Interviewer: The target is a pyrin domain-containing protein from Metatheria.

Target sequence: KSKTPVAMDQHLTSSLDELVEHELRKFKRKLYHIALKKCYKPIPWGKLEPAHCDDLAQMLVKYYGEKYALEVTLKVLKAIHQQDVADMLLKKIQQGESGLGLSLSP

Starting nanobody, numbered sequentially: EVQLVESGGGLVQAGGSLRLSCAASGSIENAIVIGWYRQAPGKQRVVVASILGSGFTYYSNSVKGRFTISRDNAKNTVYLQMNSLKPEDTAVYYCWLLKRGGRFYWGQGTQVTVSS

Co-folded model of the target and the binder:
Amino acid sequence: KSKTPVAMDQHLTSSLDELVEHELRKFKRKLYHIALKKCYKPIPWGKLEPAHCDDLAQMLVKYYGEKYALEVTLKVLKAIHQQDVADMLLKKIQQGESGLGLSLSP
Amino acid sequence: EVQLVESGGGLVQAGGSLRLSCAASGSIENAIVIGWYRQAPGKQRVVVASILGSGFTYYSNSVKGRFTISRDNAKNTVYLQMNSLKPEDTAVYYCWLLKRGGRFYWGQGTQVTVSS
């Protein structure tokens, strides 16, 4: 496929890479304590604490699926006052399929 | 595939209100995210407001407290209530949605012009 959509974990990785080390630690701690829908399990701290951003993004999608992983990520970013990163995440998602400027409208 | 049609734009004085509507030709219930972005002449598009499948809403700092996004899944319609409008809110507003598999759709846009 010449126009494969960017996967959700790639979007999440890109956004998490914007966090410096202490911000990423805040992200992991907040993620660990965030209230989840009843059908989801929290990611164990032993997996979260040592994770690099790409592993963390993959775990978010693995544990929560694309839809809920995006929601949880945005909630945590907002809670740790990383609004600029959350804005960029949504902007990149909107642009990912259309990185070449293509329109999907009729 | 899903077609999106925005409406409700227009000319309004600063401090005024507008309500934008985005009618979808198909179901919006399973979208990963639905939202609005805006683009002013000569500027990059910016996120305005989004609503996720669970009902979680997200607002950019420039509109927080002034704009409210909502949706009616039965009517396949998304709304943006815009209050306390400022001249810097002048832009073309586009509705968009993301489905699983990375497919996204957007409409033709509706012009909002806020005069001082």

Designer: All structures and binding effects discussed here are predictions, not measurements.

Interviewer: Is F56L+Y58R+F104S in the binder harmful or helpful?

Designer: Very harmful, the predictions suggest. In the parent, Phe56 rests on target Glu71 and Lys75, Phe104 meets target Leu104, and Tyr58 hydrogen-bonds to target Gln83 and Asp87 while covering Leu90. The variant loses all three rings and has no reliable pose.

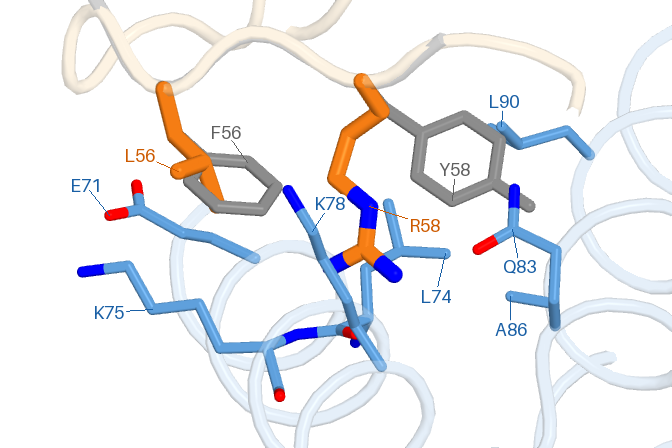
Y58R and F56L overlaid on the parent's pose near Glu71, Lys75, Gln83 and Leu90, with old side chains gray, new ones orange and target residues blue. Dashes in these pictures mark polar contacts in a single prediction; the text counts only contacts that most of the models share.

Interviewer: Does S50Y+L52N+S54Y bind less or more avidly than the parent?

Designer: Much less avidly, as modelled, with no convincing placement. Binder Leu52 packs against target Leu70, Glu71 and Leu74. Asparagine may be too polar there, and two tyrosines replacing small serines could crowd the interface.

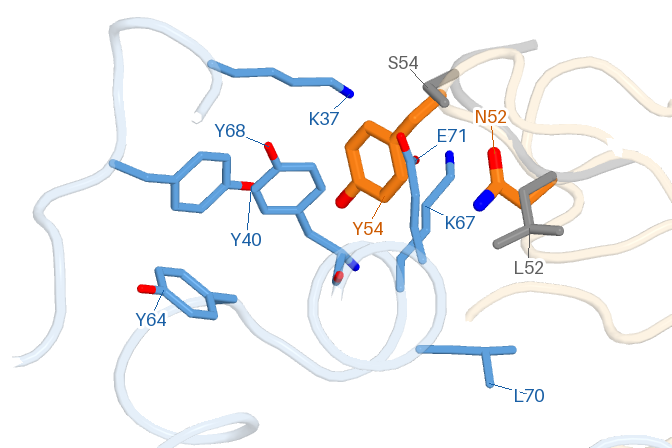
L52N and S54Y overlaid on the parent's pose near target Lys67, Leu70 and Glu71.

Interviewer: Is S54D+F56L+G102M a stronger binder?

Designer: Yes, it is predicted stronger and becomes the parent. The pose shifts, and binder Met102 packs against target Ala7 and Met8, where glycine only grazed Pro5. That hydrophobic contact may outweigh two apparent costs: Leu56 makes less contact than phenylalanine, and Asp54 trades a hydrogen bond to target Glu71 for a like-charge encounter.

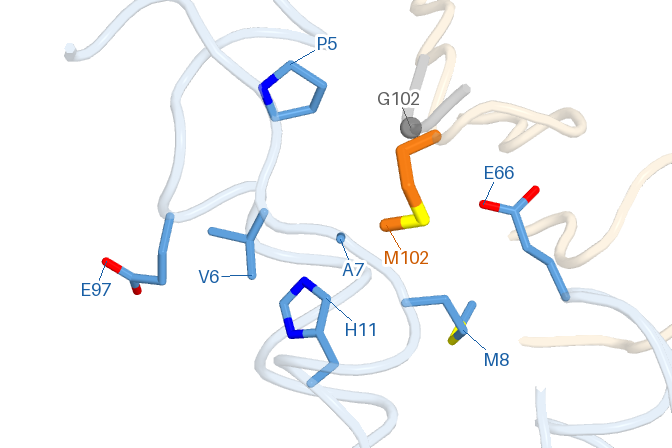
G102M beside target Pro5, Ala7 and Met8.

Interviewer: Explain what V33G+Y58F+W96S does to binding.

Designer: It severely impairs predicted binding, leaving the pose uncertain. Binder Val33 and Tyr58 contact target Leu90, and Trp96 lies against target Gln94. Glycine and serine remove much packing surface, so I cannot single out the lost tyrosine hydroxyl.

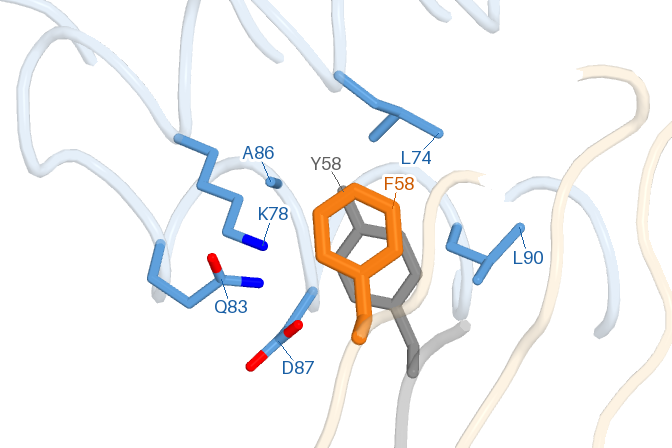
Y58F near target Leu74, Asp87 and Leu90.

Interviewer: Does I32V+G101E sacrifice binding strength?

Designer: Yes, heavily in the prediction, and no dependable complex emerges. Binder Ile32 leans on target Lys67, and the backbone of binder Gly101 hydrogen-bonds to target Glu66. Valine shortens the first contact, while glutamate might repel Glu66.

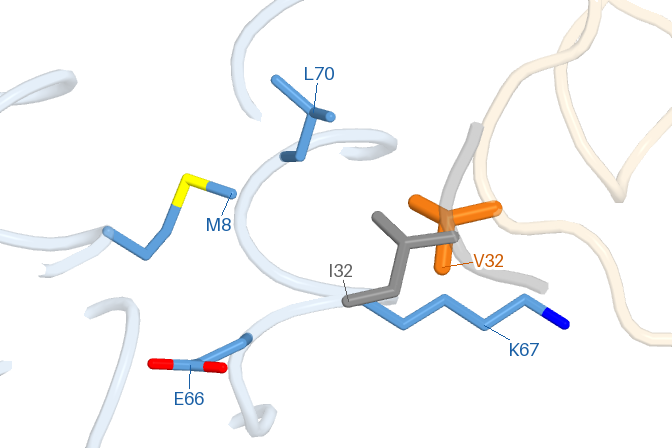
I32V near target Glu66, Lys67 and Leu70.

Interviewer: Does S50A help or harm?

Designer: It harms predicted binding. Binder Ser50 hydrogen-bonds to target Gln94, whereas alanine only brushes Leu90. Other contacts rearrange too, but the missing hydroxyl is the likely cause.

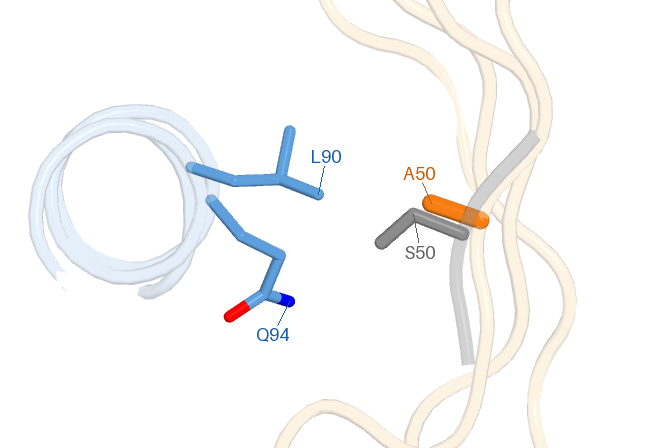
S50A beside target Leu90 and Gln94.

Interviewer: Would you expect L52Q to bind less or more avidly?

Designer: Far less avidly; it finds no credible pose. Binder Leu52 sits among target Leu70, Leu74 and Leu90 and touches Glu71. This lone mutation suggests that a polar amide is poorly suited to that leucine patch.

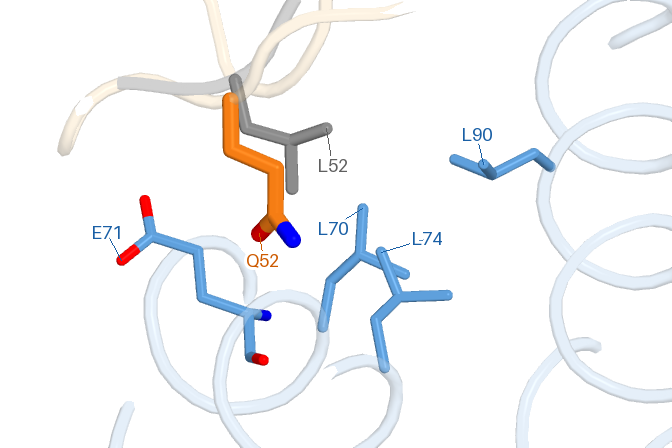
L52Q among target Leu70, Glu71, Leu74 and Leu90.

Interviewer: Is I32T+D54R+Y58D stronger than the parent?

Designer: No, it is predicted much weaker, without a settled placement. Arginine at binder position 54 could complement target Glu71, but threonine trims the contact with target Lys67. Aspartate also puts negative charge where Tyr58 packs against target Leu74, Asp87 and Leu90.

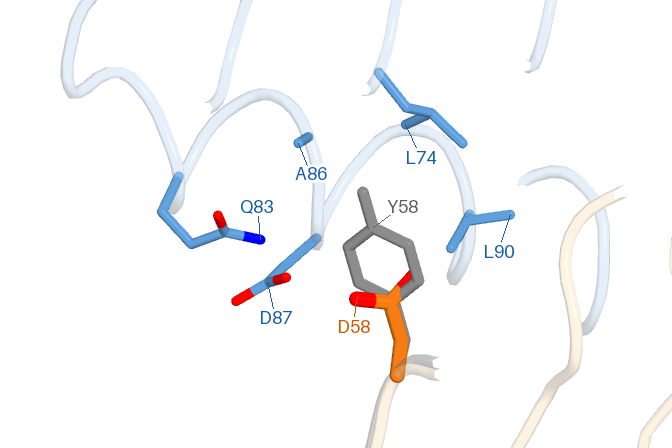
Y58D overlaid on the parent's pose near target Leu74, Asp87 and Leu90.

Interviewer: What does D54G+L98Q do to binding?

Designer: It sharply impairs modelled binding, and the pose becomes unreliable. Binder Asp54 sits against the like-charged target Glu71, and Leu98 only skims target Ile93. Those contacts do not explain so large a loss.

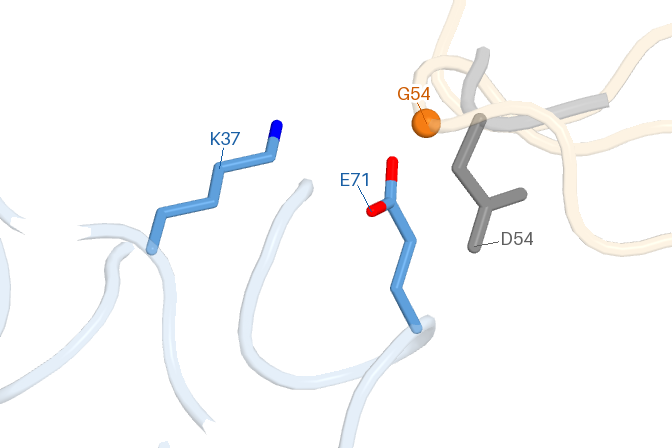
D54G near target Lys37 and Glu71.

Interviewer: Does A31G+I32L+Y58S cost binding strength?

Designer: Yes, a great deal by prediction, with no trustworthy complex. Binder Ala31 and Ile32 both adjoin target Lys67, and the mutations reshape that edge. Serine keeps a hydroxyl at position 58 but probably cannot cover target Leu74 and Leu90 as the ring does.

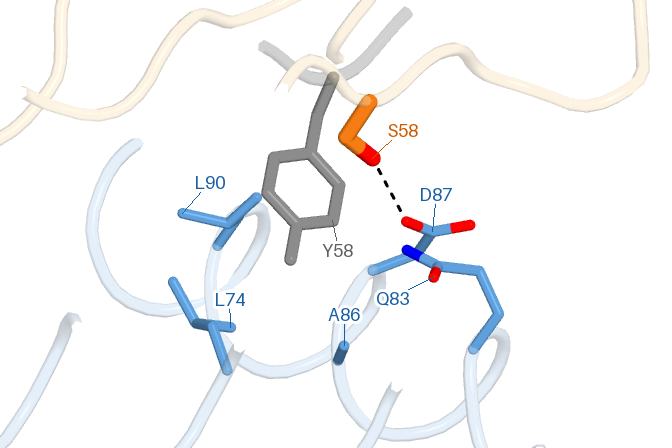
Y58S near target Leu74, Asp87 and Leu90.

Interviewer: Is S50N+L56I+L98F harmful or helpful?

Designer: Very harmful, apparently: the model cannot place it convincingly. Asparagine may disturb binder Ser50's hydrogen bond to target Gln94. Leu56 and Leu98 touch the target only lightly, though their replacements could fit badly too.

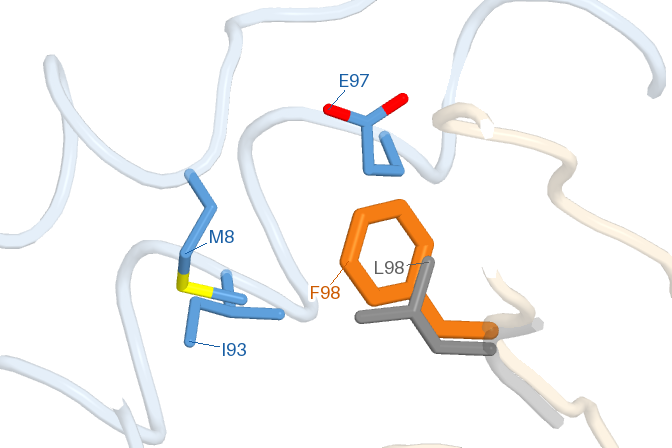
L98F near target Met8, Ile93 and Glu97.

Interviewer: Does I32S+S50R+L98N bind less or more avidly?

Designer: Much less avidly, as computed, and its position is unresolved. The binder loses hydrophobic side chains beside target Lys67 and Ile93, and arginine may be too long to replace serine's bond to target Gln94.

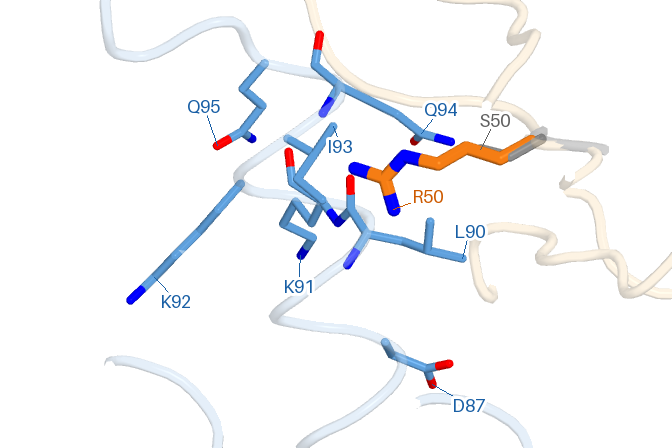
S50R overlaid on the parent's pose near target Leu90, Lys91 and Gln94.

Interviewer: Is G55S a stronger binder than the parent?

Designer: Yes, stronger in the prediction, so it is carried forward. Binder Gly55 has no steady contact, whereas serine hydrogen-bonds to target Glu71. Neighbouring Asp54 stops packing on Glu71 and forms salt bridges with target Lys37 and Lys67. Some hydrophobic contacts lapse, but the loop's polar groups seem better matched.

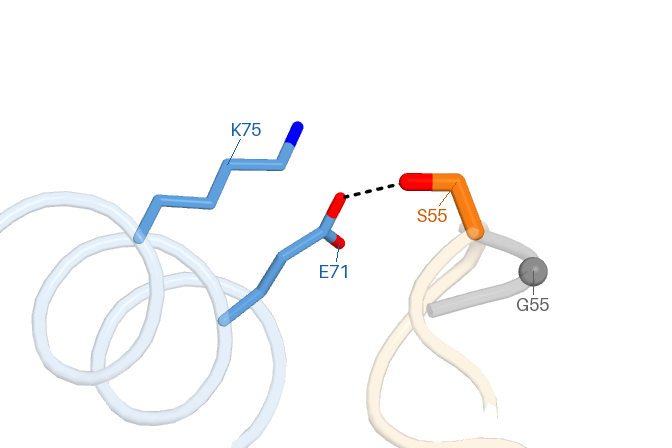
G55S beside target Glu71 and Lys75.

Interviewer: Explain the effect of I32T+L56K+F104K.

Designer: Predicted binding is badly impaired, with no clear pose. Binder Ile32 now packs against target Glu66 and Lys67, Leu56 against Glu71, Leu74 and Lys75, and Phe104 against Leu100. All three become polar or charged, and Lys56 might also repel target Lys75.

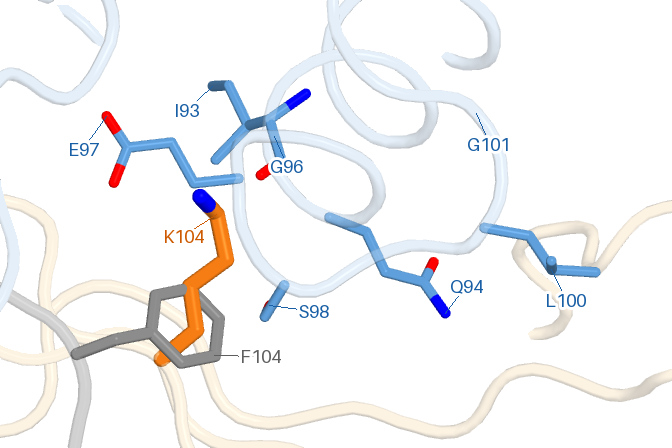
F104K near target Ile93, Glu97 and Leu100.

Interviewer: Does Y58W+L98M sacrifice strength?

Designer: Yes, predicted strength falls. Tryptophan keeps the binder's contact with target Leu90, and methionine packs on target Ile93, which leucine only skims. The contacts offer no clear reason for the decline.

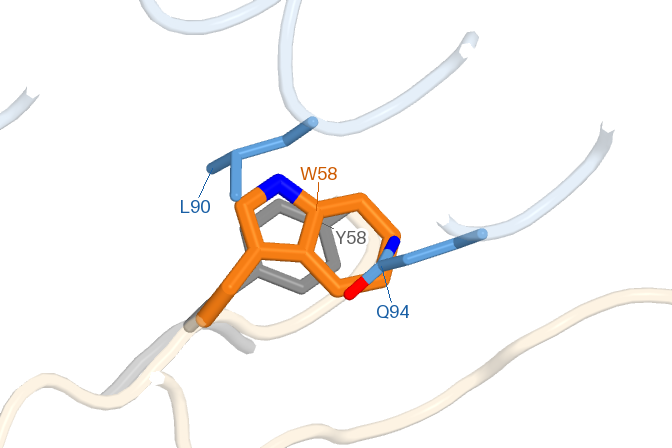
Y58W beside target Leu90 and Gln94.

Interviewer: Is F104P helpful or harmful?

Designer: Very harmful, according to the model. Phenylalanine packs on target Leu100, while proline meets Glu97 and Ser98 instead. The pose shifts and binder Met102 loses target Ala7, perhaps because proline constrains the CDR3 backbone.

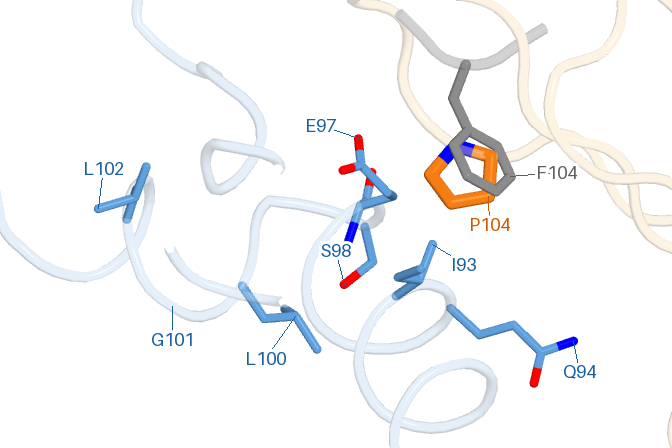
F104P near target Glu97, Ser98 and Leu100.

Interviewer: Does N30S+F104S bind less or more avidly?

Designer: More avidly, as predicted, making it the new parent. Binder position 30 grazes target Lys67 either way, and Ser104 gives up target Leu100 for a faint touch on Glu97. This does not explain the gain, but the ring appears dispensable, which points to proline itself as the earlier problem.

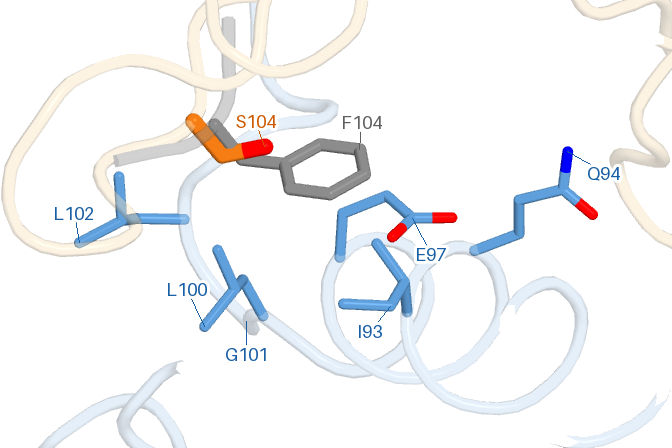
F104S near target Glu97 and Leu100.

Interviewer: Is V33I+L52I+T57I a stronger binder?

Designer: Yes, it is predicted stronger and is kept. Binder Ile33 packs on target Leu70, which valine only brushed. Position 52 keeps target Leu90 and exchanges Leu74 for Leu70, while position 57 still makes no steady contact. Binder Ser55 also gains a backbone hydrogen bond to target Glu71. Better coverage of Leu70 plausibly helps, though no mutation is isolated.

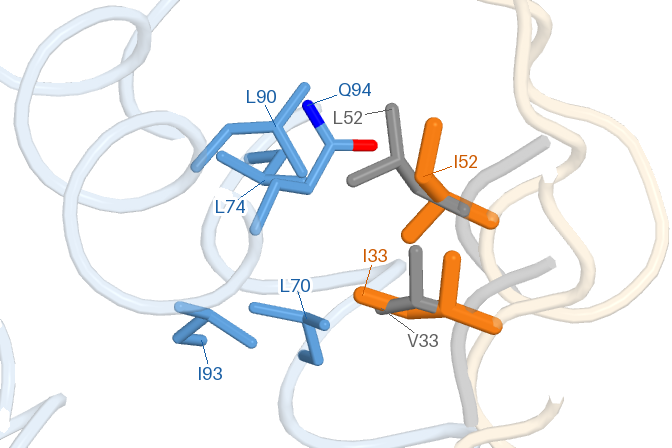
L52I and V33I near target Leu70, Leu74 and Leu90.

Interviewer: Which design is best overall?

Designer: That last variant, with a confidently modelled interface and far better predicted binding than the start. It carries N30S+V33I+L52I+S54D+G55S+F56L+T57I+G102M+F104S.

Final sequence: EVQLVESGGGLVQAGGSLRLSCAASGSIESAIIIGWYRQAPGKQRVVVASIIGDSLIYYSNSVKGRFTISRDNAKNTVYLQMNSLKPEDTAVYYCWLLKRGMRSYWGQGTQVTVSS

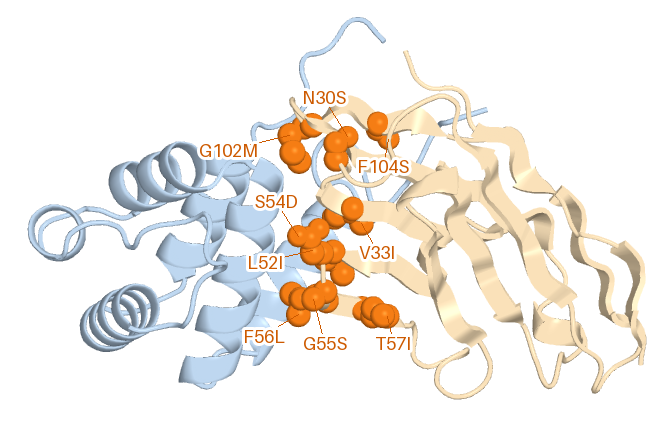
The final complex, with the target pale blue, the binder pale orange and side chains differing from the start as orange spheres.

Interviewer: What does this target want from a binder?

Designer: The predictions favor hydrophobic cover for the target's helical Leu70, Leu74 and Leu90, supplied by binder Ile33, Ile52, Leu56 and Tyr58. Binder Ile32 packs against target Glu66 and Lys67, and Met102 reaches target Pro5, Ala7 and Met8.

Around these, they favor small polar side chains: binder Ser50 for target Gln94, Ser55 for target Glu71 and Lys75, and Asp54 for target Lys37 and Lys67. Binder Gly101 adds a backbone bond to target Glu66.

They argue against a polar amide at binder position 52, losing the hydroxyl at 50, and proline at 104, where serine is acceptable. Every variant replacing Ile32 or Tyr58 also fares worse, so both seem worth keeping, although neither is ever changed alone.